Interviewer: The target is the ubiquitin-like domain of rat small ubiquitin-related modifier 3.

Target sequence: DHINLKVAGQDGSVVQFKIKRHTPLSKLMKAYCERQGLSMRQIRFRFDGQPINETDTPAQLEMEDEDTIDVFQQQTGG

Starting minibinder: PPESAEEIIARVARELAARGLPVDPLYPYLIPPDGNDAHAIYYLDATDKATGREHFYRIVNGVPRRVR

In silico complex, binder last:
Amino acid sequence: DHINLKVAGQDGSVVQFKIKRHTPLSKLMKAYCERQGLSMRQIRFRFDGQPINETDTPAQLEMEDEDTIDVFQQQTGG
Amino acid sequence: PPESAEEIIARVARELAARGLPVDPLYPYLIPPDGNDAHAIYYLDATDKATGREHFYRIVNGVPRRVR
């Protein structure tokens, strides 16, 4: 029913969530930001190198149990 | 018997909906580092029907607290 997803920060931190396969990943991202004290504006989430869109679900991205989402700081200008 | 996580979330959602704050039934939950599901923390979105603004709740040990 739920799958386990790991959210890995660039600082080496890992936070684990359970989420239904049809739940929009934006909800996980929002919960992560609340847990870490971050703003969605400050960071980006990627799976398999691809940006995660607000409406993407684990089912749509074919995520499997124990998959990892990577978190990156938003880069601005050069 | 004690309320299940599903029963707690349903009760909280019903109470919020009665106040004009319907809750999205799709929610994630955080597993603490010890890996114990009994210590899970739930995050719920509620939307104020009058304004369209979102409210964000965290449920720990059956107790909802607004965090945003």
């Amino acid at each position: 029913d739920h799958i386990n997803l790991k959210v890995a920060g660039q600082d080496g931190s890992v936070v684990q969530f359970k989420i239904k396969r049809h739940t929009p990943l934006s909800k996980l991202m929002k919960a992560y930001c609340e847990r870490q004290g971050l703003s969605m504006r400050q960071i980006r989430f990627r799976f398999d190198g691809q940006p995660i869109n607000e409406t993407d679900t684990p089912a749509q991205l074919e995520m499997e149990d124990e998959d990892t989402i990577d978190v990156f700081q938003q880069q601005t200008g050069g | 018997p004690p309320e299940s996580a599903e029963e707690i979330i349903a009760r909280v959602a019903r109470e919020l909906a009665a106040r004009g704050l319907p809750v999205d039934p799709l929610y994630p939950y955080l597993i603490p580092p010890d890996g114990n599901d009994a210590h899970a923390i739930y995050y719920l979105d509620a939307t104020d029907k009058a304004t369209g603004r979102e409210h964000f709740y965290r449920i720990v040990n059956g107790v909802p607290r607004r965090v945003r």

Designer: All the structures and outcomes here are computed predictions, and real binding may differ.

Interviewer: The first mutant changes the binder's Asp24 to Trp and Leu26 to Gln. Does predicted binding improve on the starting design?

Designer: No, it declines. Asp24 forms a salt bridge with the target's Lys27, whereas uncharged Trp finds no steady partner. Gln26 trades leucine's packing on the target's Thr23 and Pro24 for Lys20. Either change could be costly, and the start remains the incumbent, our best so far.

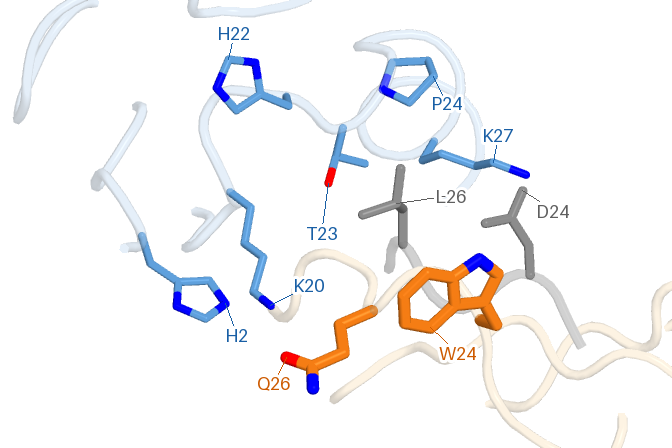
Asp24 to Trp and Leu26 to Gln near the target's Lys20, Thr23, Pro24 and Lys27, with old side chains gray, new ones orange and target residues blue. Here and below, any dashes link polar atoms that lie close in one sampled model; the text goes by what most predictions agree on, which may be fewer bonds.

Interviewer: Is the interaction likely to be reinforced by Pro28 to Val and Ile41 to Thr in the binder?

Designer: Yes, likely reinforced, and both carry forward. In the binder's first strand, Val28 keeps proline's contacts with the target's Lys27 and Leu28 and adds Phe17 and Ile19. Valine suits strands and hydrophobic surfaces, so it is the plausible cause, though untested alone. Neither residue at 41 steadily touches the target.

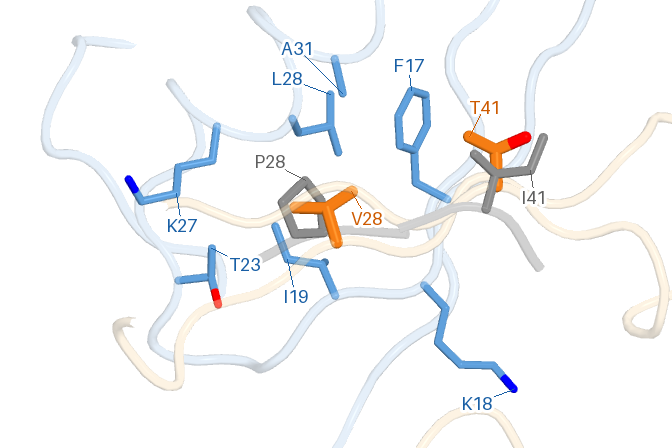
Pro28 to Val and Ile41 to Thr, with the target's Phe17, Ile19, Lys27 and Leu28.

Interviewer: If we swap the binder's Tyr29 to Trp and Glu54 to Asn, does it hold on differently?

Designer: Yes, its predicted hold is far weaker, with no reliable placement on the target. Tyr29 lies against the target's Lys18, and their backbones hydrogen-bond, while Glu54 has no steady contact. A larger ring might disturb that pairing, but this is conjecture.

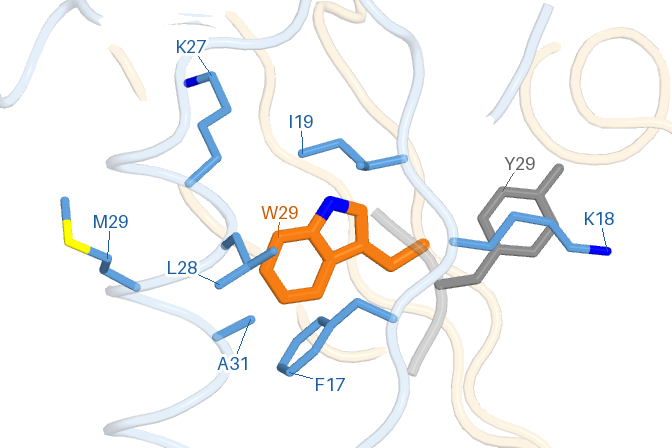
Tyr29 to Trp, overlaid on the earlier pose near the target's Phe17, Lys18 and Ile19.

Interviewer: Do Tyr27 to Arg and Glu54 to Ile improve the binder over the incumbent?

Designer: No, predicted binding declines sharply, and no convincing complex emerges. Tyr27 only grazes the target's His2, Ile19 and Thr23, so lost contacts explain little. Arginine may be unwelcome near the target's lysines, or Glu54 may matter indirectly.

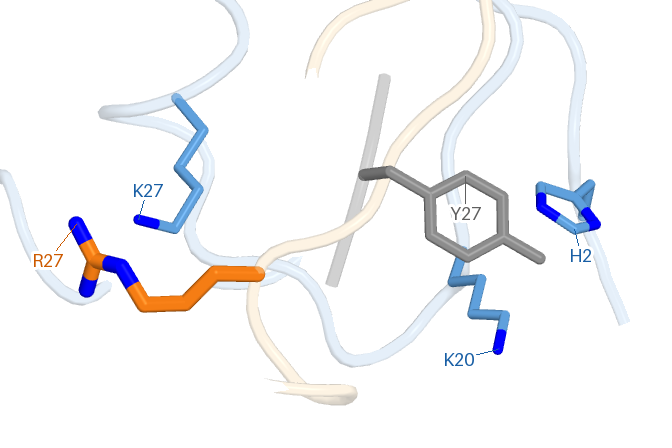
Tyr27 to Arg, overlaid on the earlier pose near the target's His2, Lys20 and Lys27.

Interviewer: Would Tyr27 to Asn and Leu30 to Phe in the binder reinforce the interaction?

Designer: No, it is likely undermined. Asn27 gains a hydrogen bond to the target's His2, and Phe30 meets the same target residues as leucine: Val15, Phe17 and Arg35. However, the binder's Leu26 comes off the target's Lys27, which may reflect a poorer fit.

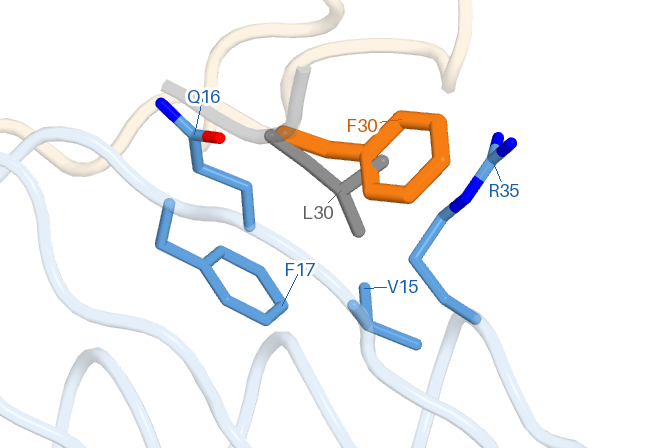
Leu30 to Phe beside the target's Val15, Phe17 and Arg35.

Interviewer: Does the binder's hold change with Pro25 to Trp and Ile31 to Leu?

Designer: Yes, it is predicted to loosen greatly. Trp25 only brushes the target, replacing a loop proline with no steady contact. Leu31 keeps isoleucine's packing and backbone hydrogen bond with the target's Gln16. The contacts leave so large a drop unexplained, though proline's rigidity or isoleucine's preference for strands could be missed.

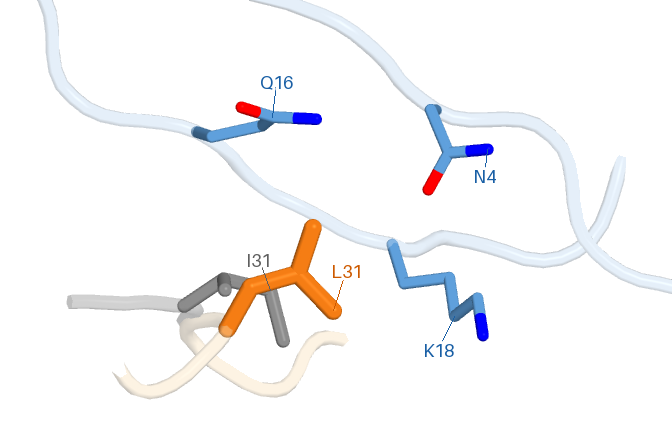
Ile31 to Leu near the target's Asn4, Gln16 and Lys18.

Interviewer: Compared with the incumbent, do the binder substitutions Tyr27 to Trp and Tyr29 to Ser improve binding?

Designer: Yes, predicted binding improves greatly, and this mutant becomes the incumbent. Ser29 gives up tyrosine's packing on the target's Lys18 but keeps the backbone hydrogen bond. Trp27 only skims the target's His2 and Thr23, while the binder's Leu26 gains contact with His22. The strand may settle better, but the contacts don't explain the size of the gain, and neither substitution can take sole credit.

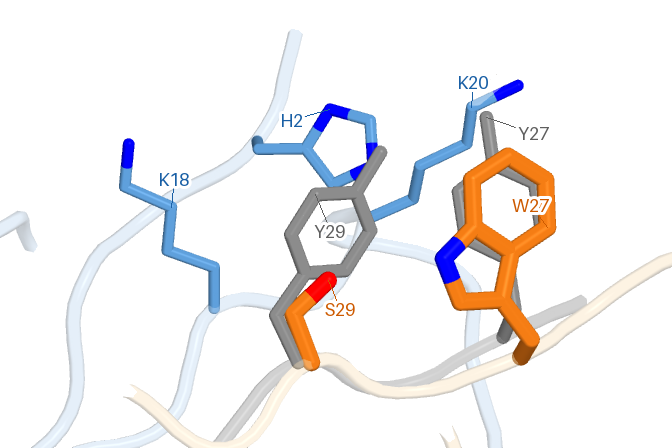
Tyr27 to Trp and Tyr29 to Ser near the target's His2, Lys18 and Lys20.

Interviewer: Are Ser29 to Phe and Leu30 to Val in the binder likely to strengthen the interaction?

Designer: No, they likely undermine it badly. The backbone bond to the target's Lys18 passes from position 29 to Val30, and Phe29 packs on the target's Ile19, Thr23, Lys27 and Leu28. This suggests the strand slips by a residue. The binder also loses the salt bridges from its Asp24 and Asp37 to the target's Lys27 and Lys18, respectively.

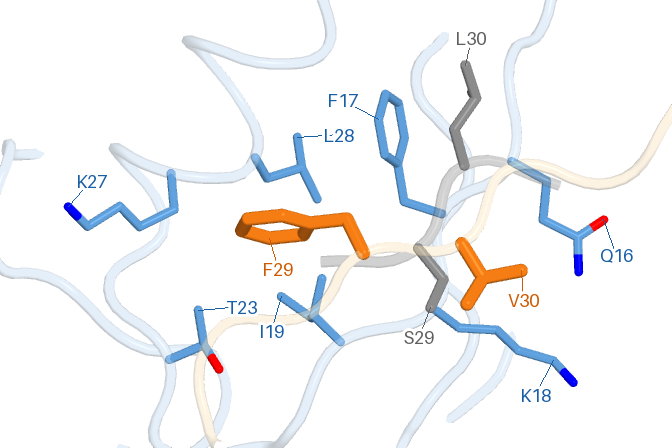
Ser29 to Phe and Leu30 to Val, with the target's Phe17, Lys18, Ile19, Lys27 and Leu28.

Interviewer: With Ser29 to Leu and Arg58 to Ile, does the binder grip differently?

Designer: Yes, it is expected to grip far less well, and its placement becomes uncertain. Isoleucine cannot reproduce Arg58's salt bridge from the third strand to the target's Glu34. Leu29 may also unsettle the pairing with the target's Lys18, although bulk alone is a weak explanation, since tyrosine fits there earlier.

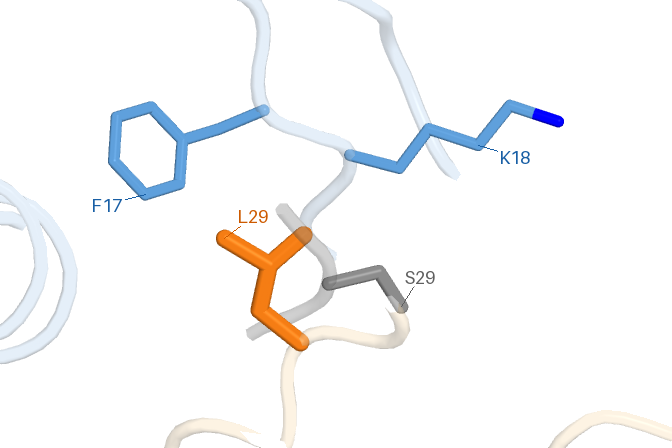
Ser29 to Leu, overlaid on the earlier pose beside the target's Phe17 and Lys18.

Interviewer: Does changing the binder's Ile31 to His and Tyr43 to Arg improve on the incumbent?

Designer: No, predicted binding falls steeply, without a dependable pose. Ile31 packs on the target's Gln16 and Lys18. Tyr43, in the second strand, rests on Ala31 and Glu34 of the target's helix and hydrogen-bonds to that glutamate. Arginine could pair with it in principle, but brings positive charge near the target's Lys30 and Arg35.

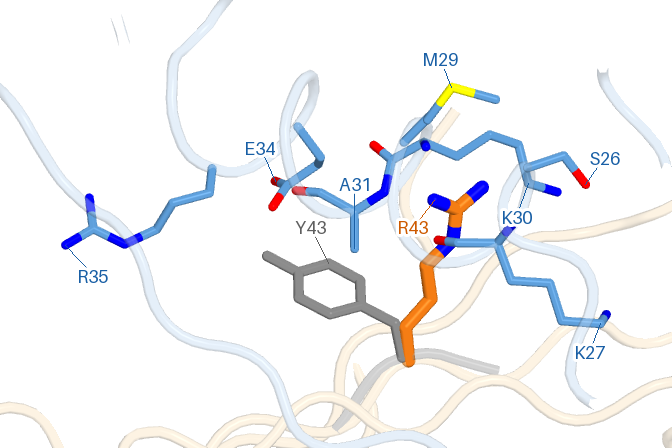
Tyr43 to Arg, overlaid on the earlier pose near the target's Lys30, Ala31, Glu34 and Arg35.

Interviewer: Might Leu26 to Ser and Tyr43 to His in the binder reinforce the interaction?

Designer: No, it is likely much weakened. Leu26 covers the target's His22, Thr23 and Lys27, while serine reaches only Lys27. His43 keeps the target's Ala31 and the hydrogen bond to Glu34, but stops packing on that glutamate. Both smaller side chains probably bury less surface.

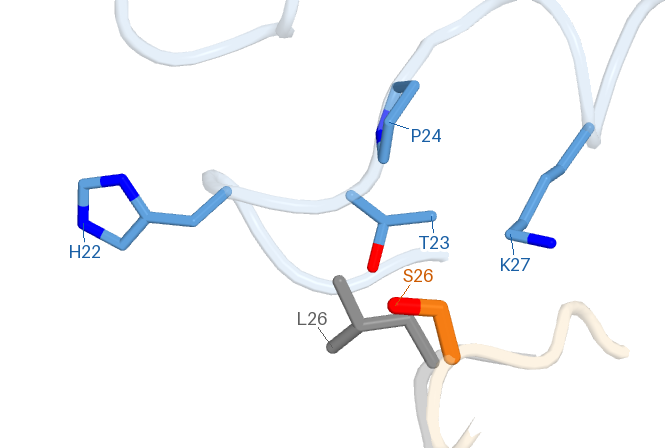
Leu26 to Ser near the target's His22, Thr23, Pro24 and Lys27.

Interviewer: Do Asp45 to Glu and Val67 to Gly alter the binder's hold?

Designer: Yes, the computed hold is far poorer, with no trustworthy arrangement. Asp45 bridges the target's Lys27 and Lys30, and glutamate keeps the charge but may overreach. Glycine removes the side chain that Val67 lays on the target's Glu34 and could loosen the binder's fourth strand.

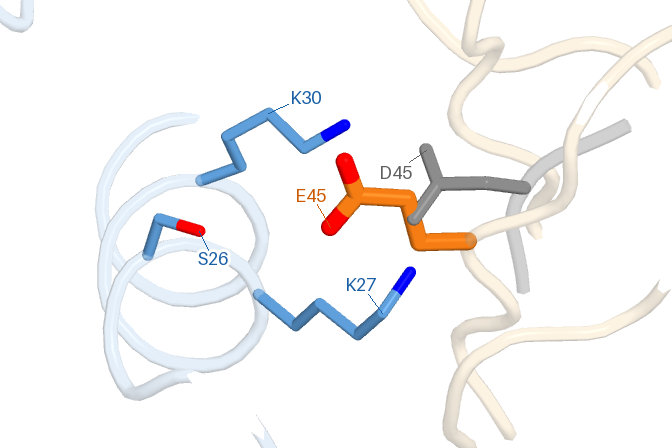
Asp45 to Glu, overlaid on the earlier pose near the target's Ser26, Lys27 and Lys30.

Interviewer: Is the binder better than the incumbent with Ile31 to Asn and Tyr43 to Ala?

Designer: No, it is predicted to be far worse, and no clear binding mode appears. Asparagine puts a polar group where isoleucine packs on the target's Gln16 and Lys18. Alanine removes both the ring against the target's helix and the hydroxyl available to Glu34. Either loss might be enough.

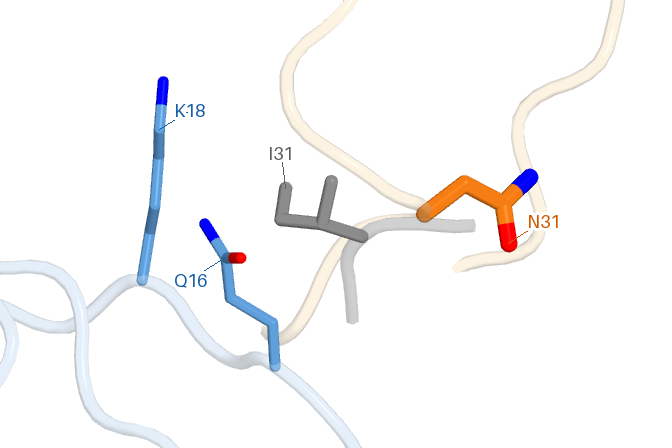
Ile31 to Asn, overlaid on the earlier pose beside the target's Gln16 and Lys18.

Interviewer: Is the interaction likely to benefit from the binder's Phe56 to Gln and Val67 to Ala?

Designer: No, it likely suffers heavily, leaving the pose in doubt. Phe56 lies on the target's Lys30 and Ala31, and Val67 on Glu34. Even charged residues offer carbon chains to pack against, and these replacements would probably cover them less well.

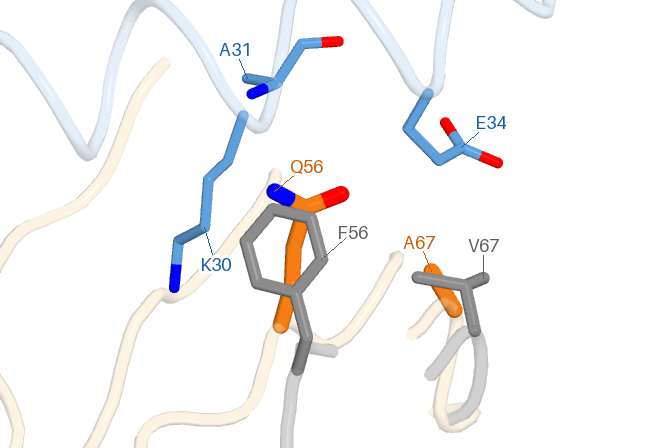
Phe56 to Gln and Val67 to Ala, overlaid on the earlier pose near the target's Lys30, Ala31 and Glu34.

Interviewer: If the binder takes Asp24 to Pro and Leu30 to Tyr, does it hold differently?

Designer: Yes, its modelled hold weakens greatly. Tyr30 adds contact with the target's Val15 and a hydrogen bond to Arg35, but Pro24 forfeits the salt bridge to Lys27. The binder's Tyr43 also loses its hydrogen bond to the target's Glu34. The new contacts apparently don't compensate.

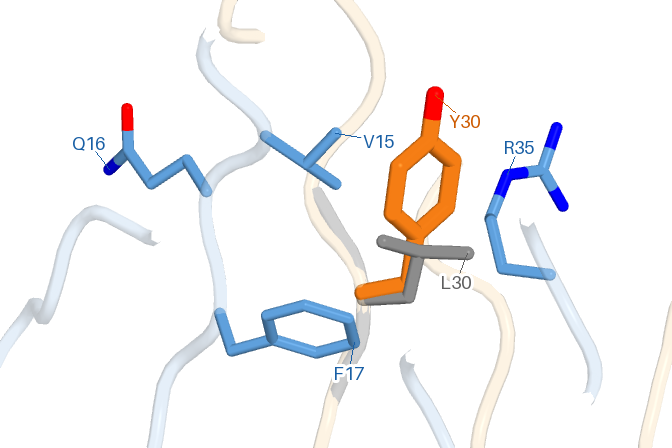
Leu30 to Tyr beside the target's Val15, Phe17 and Arg35.

Interviewer: Against the incumbent, do Ser29 to Asp and Asp37 to Glu in the binder improve binding?

Designer: No, predicted binding drops a long way, with no credible pose. The target's Lys18 takes a backbone bond from Ser29 and a salt bridge from Asp37. Acids look suitable near a lysine, but aspartate is poor in strands, and the longer glutamate may misplace its charge.

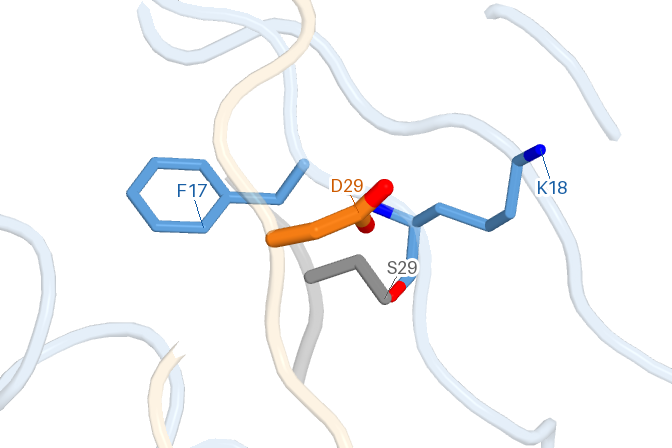
Ser29 to Asp, overlaid on the earlier pose beside the target's Phe17 and Lys18.

Interviewer: Which design comes out best?

Designer: The one carrying Tyr27 to Trp, Pro28 to Val, Tyr29 to Ser and Ile41 to Thr. It is predicted to bind far better than the start, with a confidently modelled interface.

Final sequence: PPESAEEIIARVARELAARGLPVDPLWVSLIPPDGNDAHATYYLDATDKATGREHFYRIVNGVPRRVR

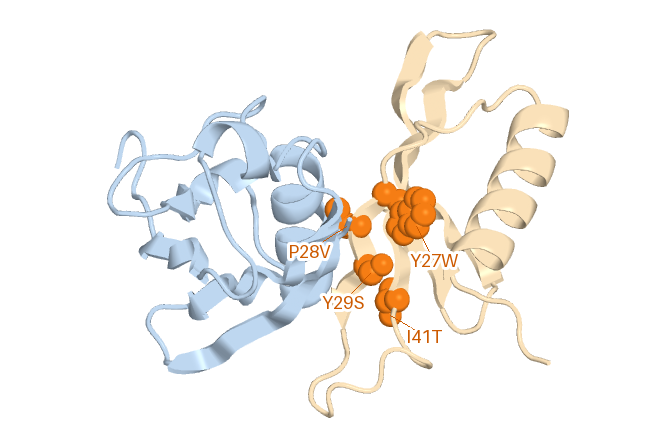
The final complex, with the target pale blue, the binder pale orange and side chains that differ from the start as orange spheres.

Interviewer: What does this target want from a binder?

Designer: The predictions favor a strand paired with the target's own, through backbone bonds from the binder's Ser29 to Lys18 and Ile31 to Gln16. Aliphatic side chains line that edge: the binder's Leu26 on the target's His22, Thr23 and Lys27, Val28 on Ile19 and Lys27, and Leu30 on Phe17 and Arg35. Ser29 does best alongside Trp27.

Against the target's helix, they favor the binder's aromatic Tyr43 and Phe56, plus Val67. Charges should be complementary, with binder aspartates at 24, 37 and 45 meeting the target's lysines, and Arg58 meeting Glu34.

Every substitution comes in a pair, so individual blame is uncertain. Still, the predictions argue against removing or lengthening those aspartates, shrinking the side chains on the helix, putting aromatics at binder position 30 or polar residues at 31, and shifting the strand out of register.